Designing a nanobody against a Kriegella HMA domain-containing protein

The target is an HMA domain-containing protein from Kriegella, possibly a single domain of it. The site is a mostly helical surface where aromatic side chains lie among charged ones.

Target sequence: MVEVYRTNIRDERQADFLVKRLQEKYPTYKINFDLEDCDNILRVEGKELSAQTEHICGILEDFGFKAIILEDIPNEVSNGIE

Starting nanobody: QVQLQESGGGLVQAGGSLRLSCAASGTISDDDDIGWYRQAPGKQREWVAGIFEGDMLNYADFVKGRFTISRDNAKNTVFLQMNSLKPEDTAVYYCNRVDGTSGYRLGPWGKGTQVTVSS

The predicted pose of the binder on its target:
Amino acid sequence: MVEVYRTNIRDERQADFLVKRLQEKYPTYKINFDLEDCDNILRVEGKELSAQTEHICGILEDFGFKAIILEDIPNEVSNGIE
Amino acid sequence: QVQLQESGGGLVQAGGSLRLSCAASGTISDDDDIGWYRQAPGKQREWVAGIFEGDMLNYADFVKGRFTISRDNAKNTVFLQMNSLKPEDTAVYYCNRVDGTSGYRLGPWGKGTQVTVSS
Repeated sequence: MVEVYRTNIRDERQADFLVKRLQEKYPTYKINFDLEDCDNILRVEGKELSAQTEHICGILEDFGFKAIILEDIPNEVSNGIE
Repeated sequence: QVQLQESGGGLVQAGGSLRLSCAASGTISDDDDIGWYRQAPGKQREWVAGIFEGDMLNYADFVKGRFTISRDNAKNTVFLQMNSLKPEDTAVYYCNRVDGTSGYRLGPWGKGTQVTVSS
């Protein structure tokens, strides 16, 4: 299972620091940033990942960063636009 | 068990400066991640600045450029130099170790140090 987060991480040093801290907590997860994306994407892959979303966001917030999960299910099937 | 003590707050006019201190009761090292937070009356506690792995810095957007965080290991102290203070900076300021494994629990918190900026 993969979850993707929008973050305000600014550079590779910050990203590498956070990957290290997240990997210490989740040693079996695959964790990386994509800073080429303008949203400074955090990707996390692992088992039971949906149960960990708030904790992962909380870890980044402990260090003064922001993370918002990007939902996998689009809302375009919703008829609320009209 | 290392305890952190905030000091250096006070009353200052807008445009003025203060230097806050976060003093440890024991030895702190470059491996200790230290953060400053603030809480104004009726508001949630918010991030201000941090120094991680000895020299990696993270400033909140609203204070970047006006505040500088630094560490003096000989004094077992982390400093927050605050320049160009605004009335909006009025708050109780706290420092704490950043664990990074709690996810939503930083604590326990100290008493903090009051910063009051008058116009």

Every structure and binding outcome here is computed, not measured. Numbering runs sequentially along each chain and follows no antibody scheme.

At the start, binder Trp47, Phe52, Met56, Asn58 and Val98 cover a patch formed by target Phe17, Phe63 and Phe65. Acidic binder residues pair with target Arg13, Lys20 and Arg21, while the CDR3 loop meets target His55, Ile59 and Asp62. Each variant edits the baseline, the best nanobody so far.

1. Q: Is any binding benefit predicted from L57V/N58Y/D99Q? A: None, the set is a large predicted liability. In CDR2, Asn58 hydrogen-bonds to the backbone of target Phe63 and Gly64, whereas binder Leu57 and Asp99 only graze the site. Tyrosine may not fit there, but the variant has no reliable pose to confirm this.

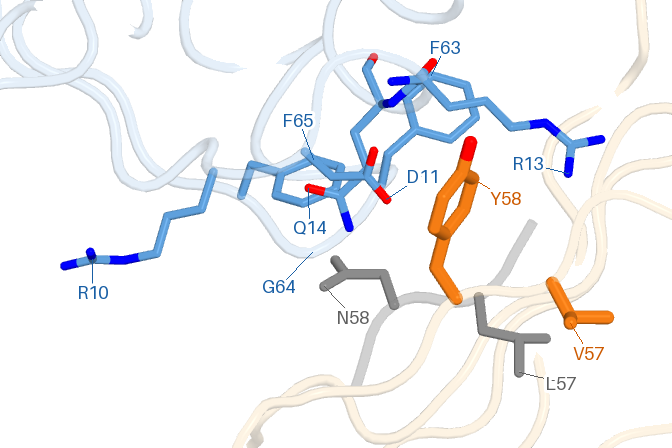
N58Y/L57V near target Gln14, Phe63 and Gly64, with old side chains gray, new ones orange and target residues blue. In every panel, a dashed line is a polar contact in that particular model; the text goes by what most predictions agree on, which may be fewer bonds.

2. Q: True or false: S102P/Y104H weakens predicted binding? A: False, predicted binding barely shifts, and the baseline stays. In CDR3, Pro102 takes up the packing against target His55 that Tyr104 supplied, while His104 just brushes target Asp62. The changes may cancel out.

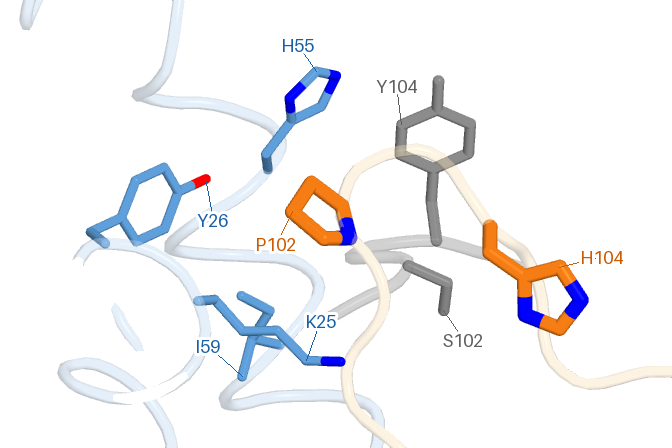
S102P/Y104H near target His55 and Ile59, with the old binder laid onto the new pose.

3. Q: What does M56F/V98Y do to modelled affinity? A: It lowers modelled affinity. Binder Phe56 still lies against target Arg13, Gln14 and Phe17, and binder Tyr98 against target Asp62 and Phe63. However, binder Asn58 loses its hydrogen bonds to the target backbone, suggesting that the added bulk disturbs the fit.

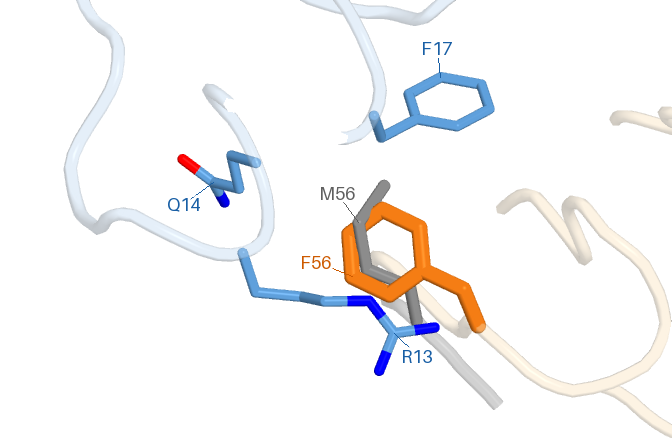
M56F beside target Arg13, Gln14 and Phe17.

4. Q: How does D33Q/M56F alter recognition of the target? A: Predicted recognition is about the same, so neither edit is kept. Neutral Gln33 in CDR1 gives up the salt bridge to target Arg21, while binder Phe56 trades target Arg13 for Phe65. New contacts may offset the lost ones.

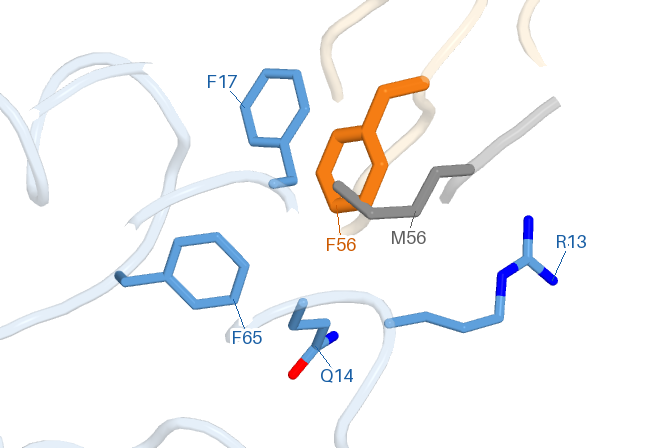
M56F among target Arg13, Gln14, Phe17 and Phe65.

5. Q: Is any binding benefit expected from D33I/F52M/G100F? A: None, it is a predicted liability. Binder Ile33 cannot form the salt bridge to target Arg21, which binder Phe100 now leans on. Met52 in CDR2 loses the old ring's contact with target Phe63, and the pose shifts. Added hydrophobic surface apparently does not compensate.

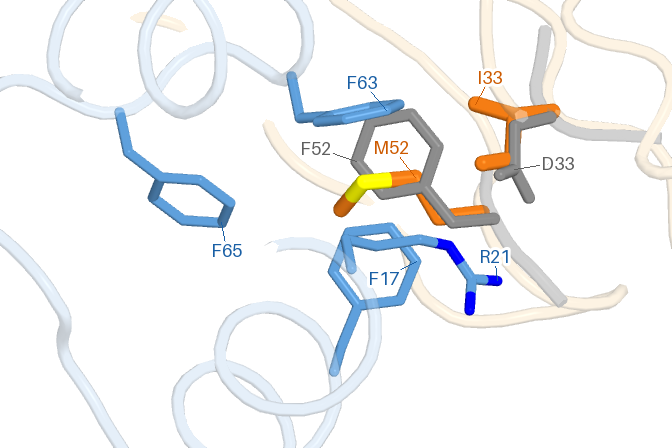
F52M/D33I near target Phe17, Arg21, Phe63 and Phe65.

6. Q: True or false: V98P/Y104G makes a weaker predicted binder? A: False, it is predicted to be stronger and becomes the baseline. Binder Pro98 keeps valine's contacts with target Asp62 and Phe63, while binder Gly104 gives up the packing against target His55. Contacts do not explain the gain, though rigid proline and flexible glycine may suit the shape of CDR3.

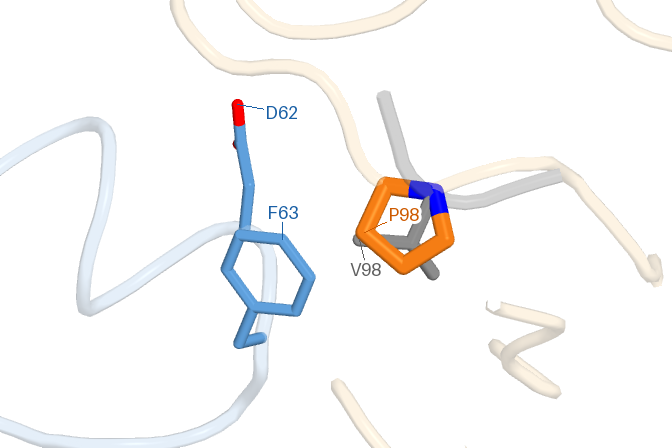
V98P beside target Asp62 and Phe63.

7. Q: What does M56I/G100N/S102T do to computed affinity? A: It raises computed affinity, and all three edits join the baseline. Binder Ile56 keeps methionine's partners. In CDR3, where Gly100 hardly reached the target, Asn100 hydrogen-bonds to the backbone of target Arg21 and rests against Lys25 and Ile59. Binder Thr102 adds a hydrogen bond to target Asp62. These polar contacts plausibly help, but no edit is tested alone.

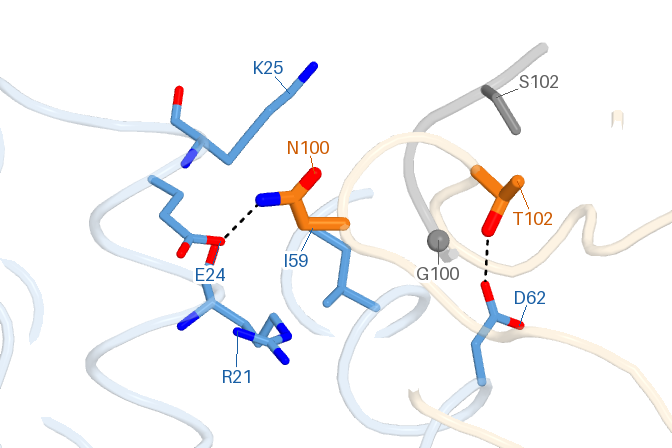
G100N/S102T near target Arg21, Lys25, Ile59 and Asp62, with the old binder laid onto the new pose.

8. Q: How does F52I/E53D/D99L alter recognition? A: Predicted recognition worsens sharply. Binder Ile52 still meets target Phe17, Phe63 and Phe65, but perhaps less snugly than a flat ring. The shorter binder Asp53 loses the salt bridge to target Lys20, and binder Leu99 finds no lasting partner.

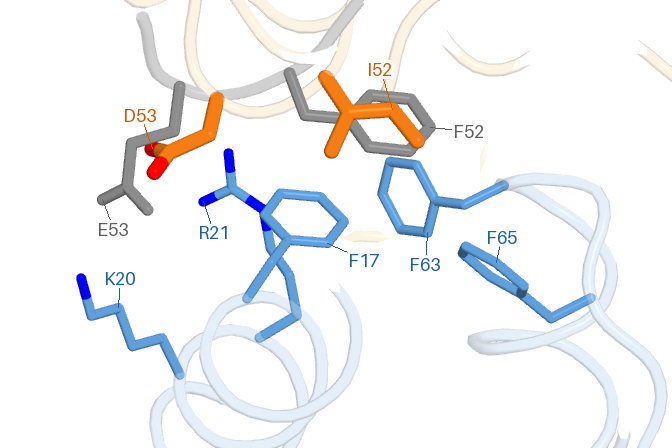
F52I/E53D near target Phe17, Lys20, Phe63 and Phe65.

9. Q: Is any binding benefit predicted from N58W/D99L/G103E? A: None, the predicted cost is large. Binder Trp58 lies against target Gln14 and Phe65 but lacks asparagine's hydrogen bonds to target Phe63 and Gly64. The backbones of binder Leu99 and Glu103 bond to target Arg21 and His55, seemingly too little to compensate.

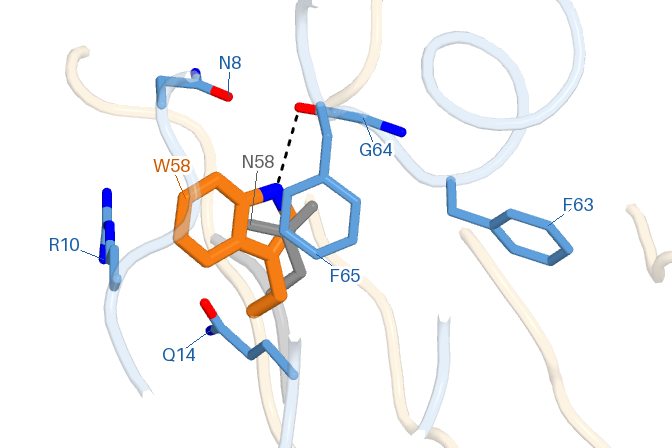
N58W near target Gln14, Phe63, Gly64 and Phe65.

10. Q: True or false: F52I/N100V weakens predicted binding? A: True, it is predicted to be much weaker. Binder Ile52 again keeps its aromatic neighbours. Binder Val100 packs into the site, but its side chain cannot hydrogen-bond to the backbone of target Arg21. Losing the ring, the bond or both may be responsible.

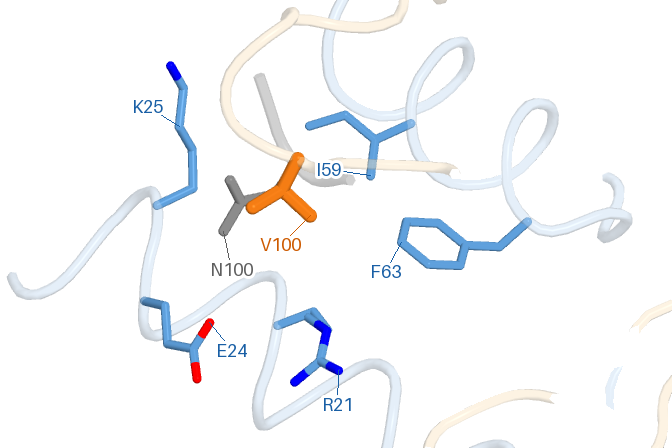
N100V among target Arg21, Lys25, Ile59 and Phe63.

11. Q: What does F52V/E53W do to modelled affinity? A: It lowers modelled affinity greatly. The small binder Val52 reaches target Phe17 but no longer Phe63 or Phe65, and binder Trp53 forfeits the salt bridge to target Lys20. The pose shifts, perhaps because CDR2 no longer fills the aromatic patch.

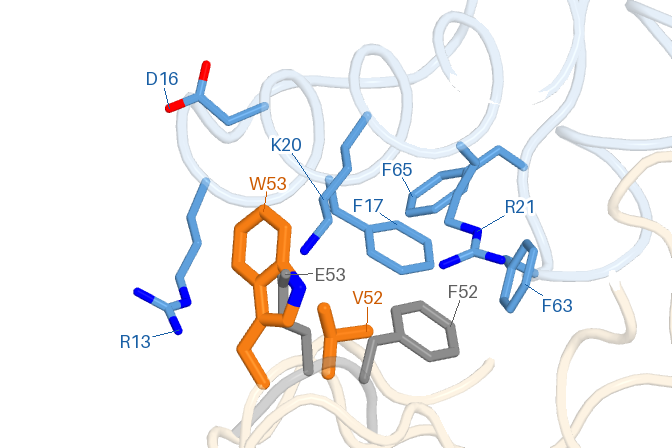
E53W/F52V near target Asp16, Phe17, Lys20 and Phe63.

12. Q: How does F52G/N58S/G104V alter recognition? A: Predicted recognition becomes far worse. The edits remove the binder's Phe52 ring, shorten its hydrogen-bonding Asn58 and enlarge Gly104, whose backbone bonds to target Gly58 and Asp62 in this baseline. No dependable pose emerges, so the cause stays uncertain.

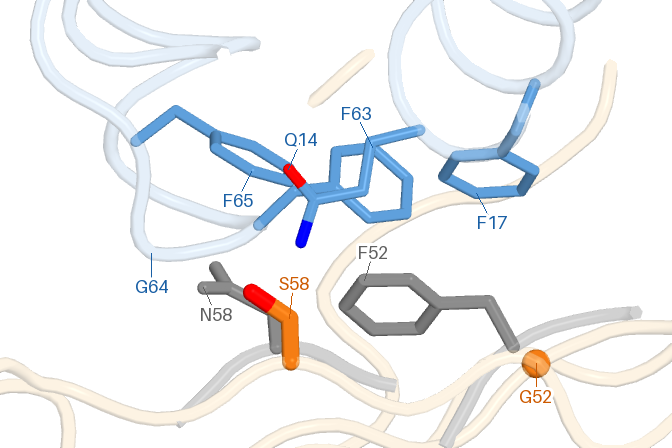
N58S/F52G near target Phe17, Phe63, Gly64 and Phe65, with the variant laid onto the baseline's pose.

13. Q: Is any binding benefit expected from F52D/G104N? A: None, the pair is a predicted liability. Binder Asp52 pairs with target Lys20 and leaves Phe63 and Phe65. Binder Asn104 bonds to the backbone of target Arg21, replacing glycine's links to target Gly58 and Asp62. The pose moves, possibly because a charge suits the aromatic patch poorly.

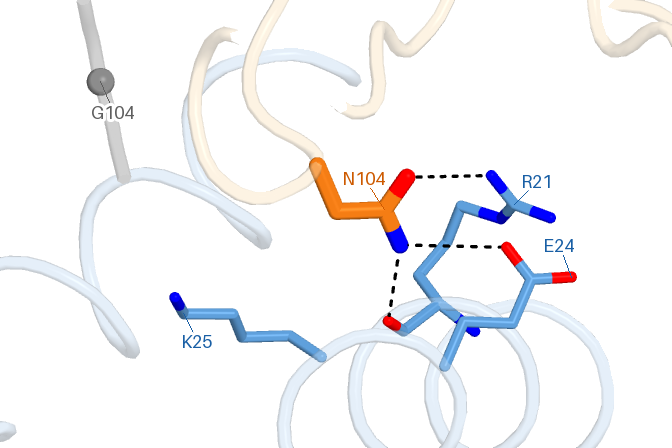
G104N near target Arg21, Glu24 and Lys25, with the old binder laid onto the new pose.

14. Q: True or false: E53W/D55Q/P98N makes a weaker predicted binder? A: True, predicted binding falls steeply. The CDR2 edits remove negative charges and, with them, salt bridges to target Lys20 and Arg13. Binder Asn98 keeps target Phe63 but loses Asp62. Both poorer charge pairing and an altered CDR3 may contribute.

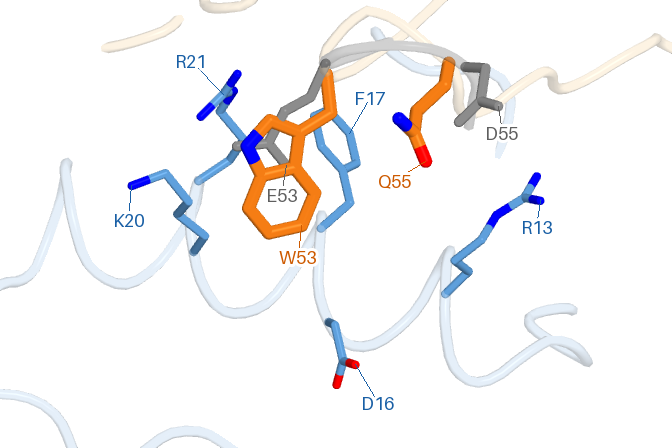
E53W/D55Q near target Arg13, Asp16, Phe17 and Lys20.

15. Q: What does D32Y/N58H/D99S do to computed affinity? A: It raises computed affinity, and this variant becomes the baseline. Binder His58 drops the bond to target Phe63 but keeps the one to Gly64, and packs against both Gly64 and Phe65. A compact polar ring may suit this target loop. Binder Tyr32 has no stable contact and Ser99 only faint ones, yet either could help indirectly. The gain comes although binder Asp55 loses its salt bridge to target Arg13.

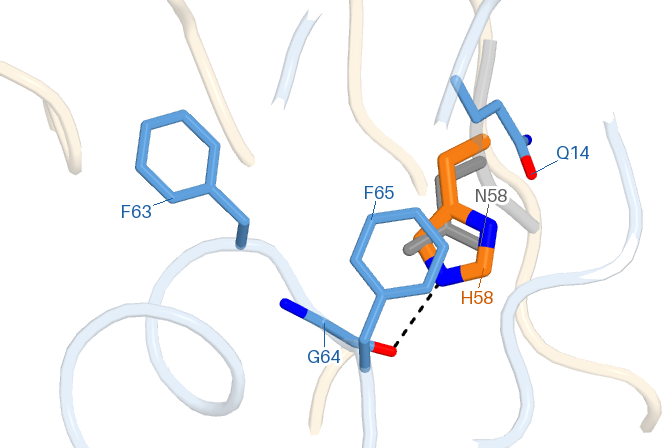
N58H beside target Phe63, Gly64 and Phe65.

16. Q: How does I56D/G104L/R105K alter recognition? A: Predicted recognition worsens greatly. Binder Asp56 puts a charge where isoleucine covered target Phe17, and binder Leu104 adds bulk near the target helix bearing Asp62, which binder Arg105 only skimmed. Either could hurt, but there is no trustworthy pose to tell.

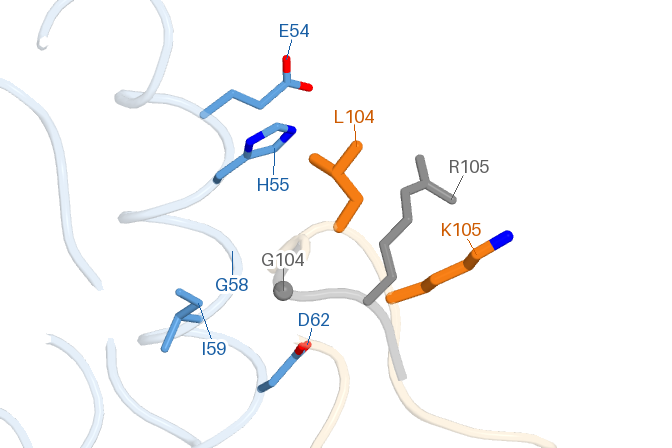
G104L/R105K near target His55, Gly58, Ile59 and Asp62, with the variant laid onto the baseline's pose.

17. Q: Is any binding benefit predicted from I56F/H58N? A: None, it is a predicted liability. Binder Phe56 keeps isoleucine's partners, but neighbouring Leu57 loses its backbone hydrogen bond to target Gln14. Binder Asn58 bonds to target Phe63 and lets go of Gly64. This fits a preference for isoleucine, histidine or both.

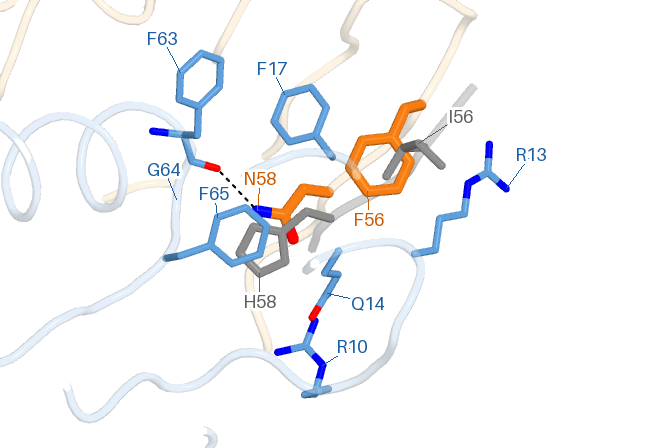
H58N/I56F near target Gln14, Phe17, Phe63 and Gly64.

The best design is variant 15, which carries D32Y/M56I/N58H/V98P/D99S/G100N/S102T/Y104G and is predicted to bind far better than the start.

Final sequence: QVQLQESGGGLVQAGGSLRLSCAASGTISDDYDIGWYRQAPGKQREWVAGIFEGDILHYADFVKGRFTISRDNAKNTVFLQMNSLKPEDTAVYYCNRPSNTTGGRLGPWGKGTQVTVSS

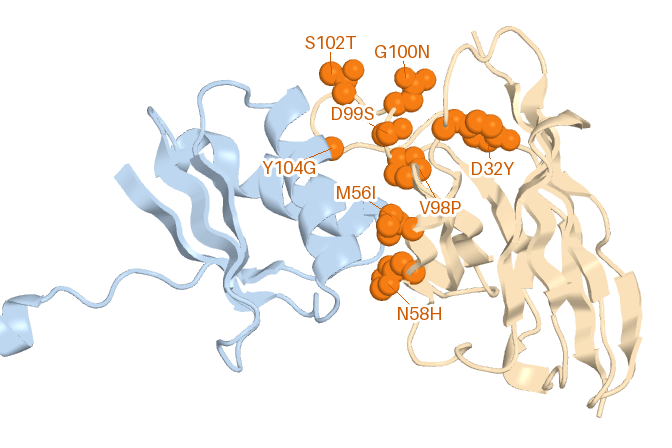
The final complex, with the target pale blue, the binder pale orange and side chains that differ from the start as orange spheres.

The predictions favor a binder that covers target Phe17, Phe63 and Phe65 with well-fitted side chains: aromatic Trp47 and Phe52, compact hydrophobic Ile56 and Pro98, and a residue such as His58 that also hydrogen-bonds to the target backbone. At the edge, they favor acidic binder Asp33 and Glu53 facing target Arg21 and Lys20. In CDR3, they favor small polar residues at 100 and 102 and glycine at 104, although none holds a firm contact in the final model.

They disfavor replacing binder Phe52, placing large aromatics at 58, removing the charge at 53, adding one at 56, or enlarging Gly104. Because the edits come in groups, each of these preferences remains an inference.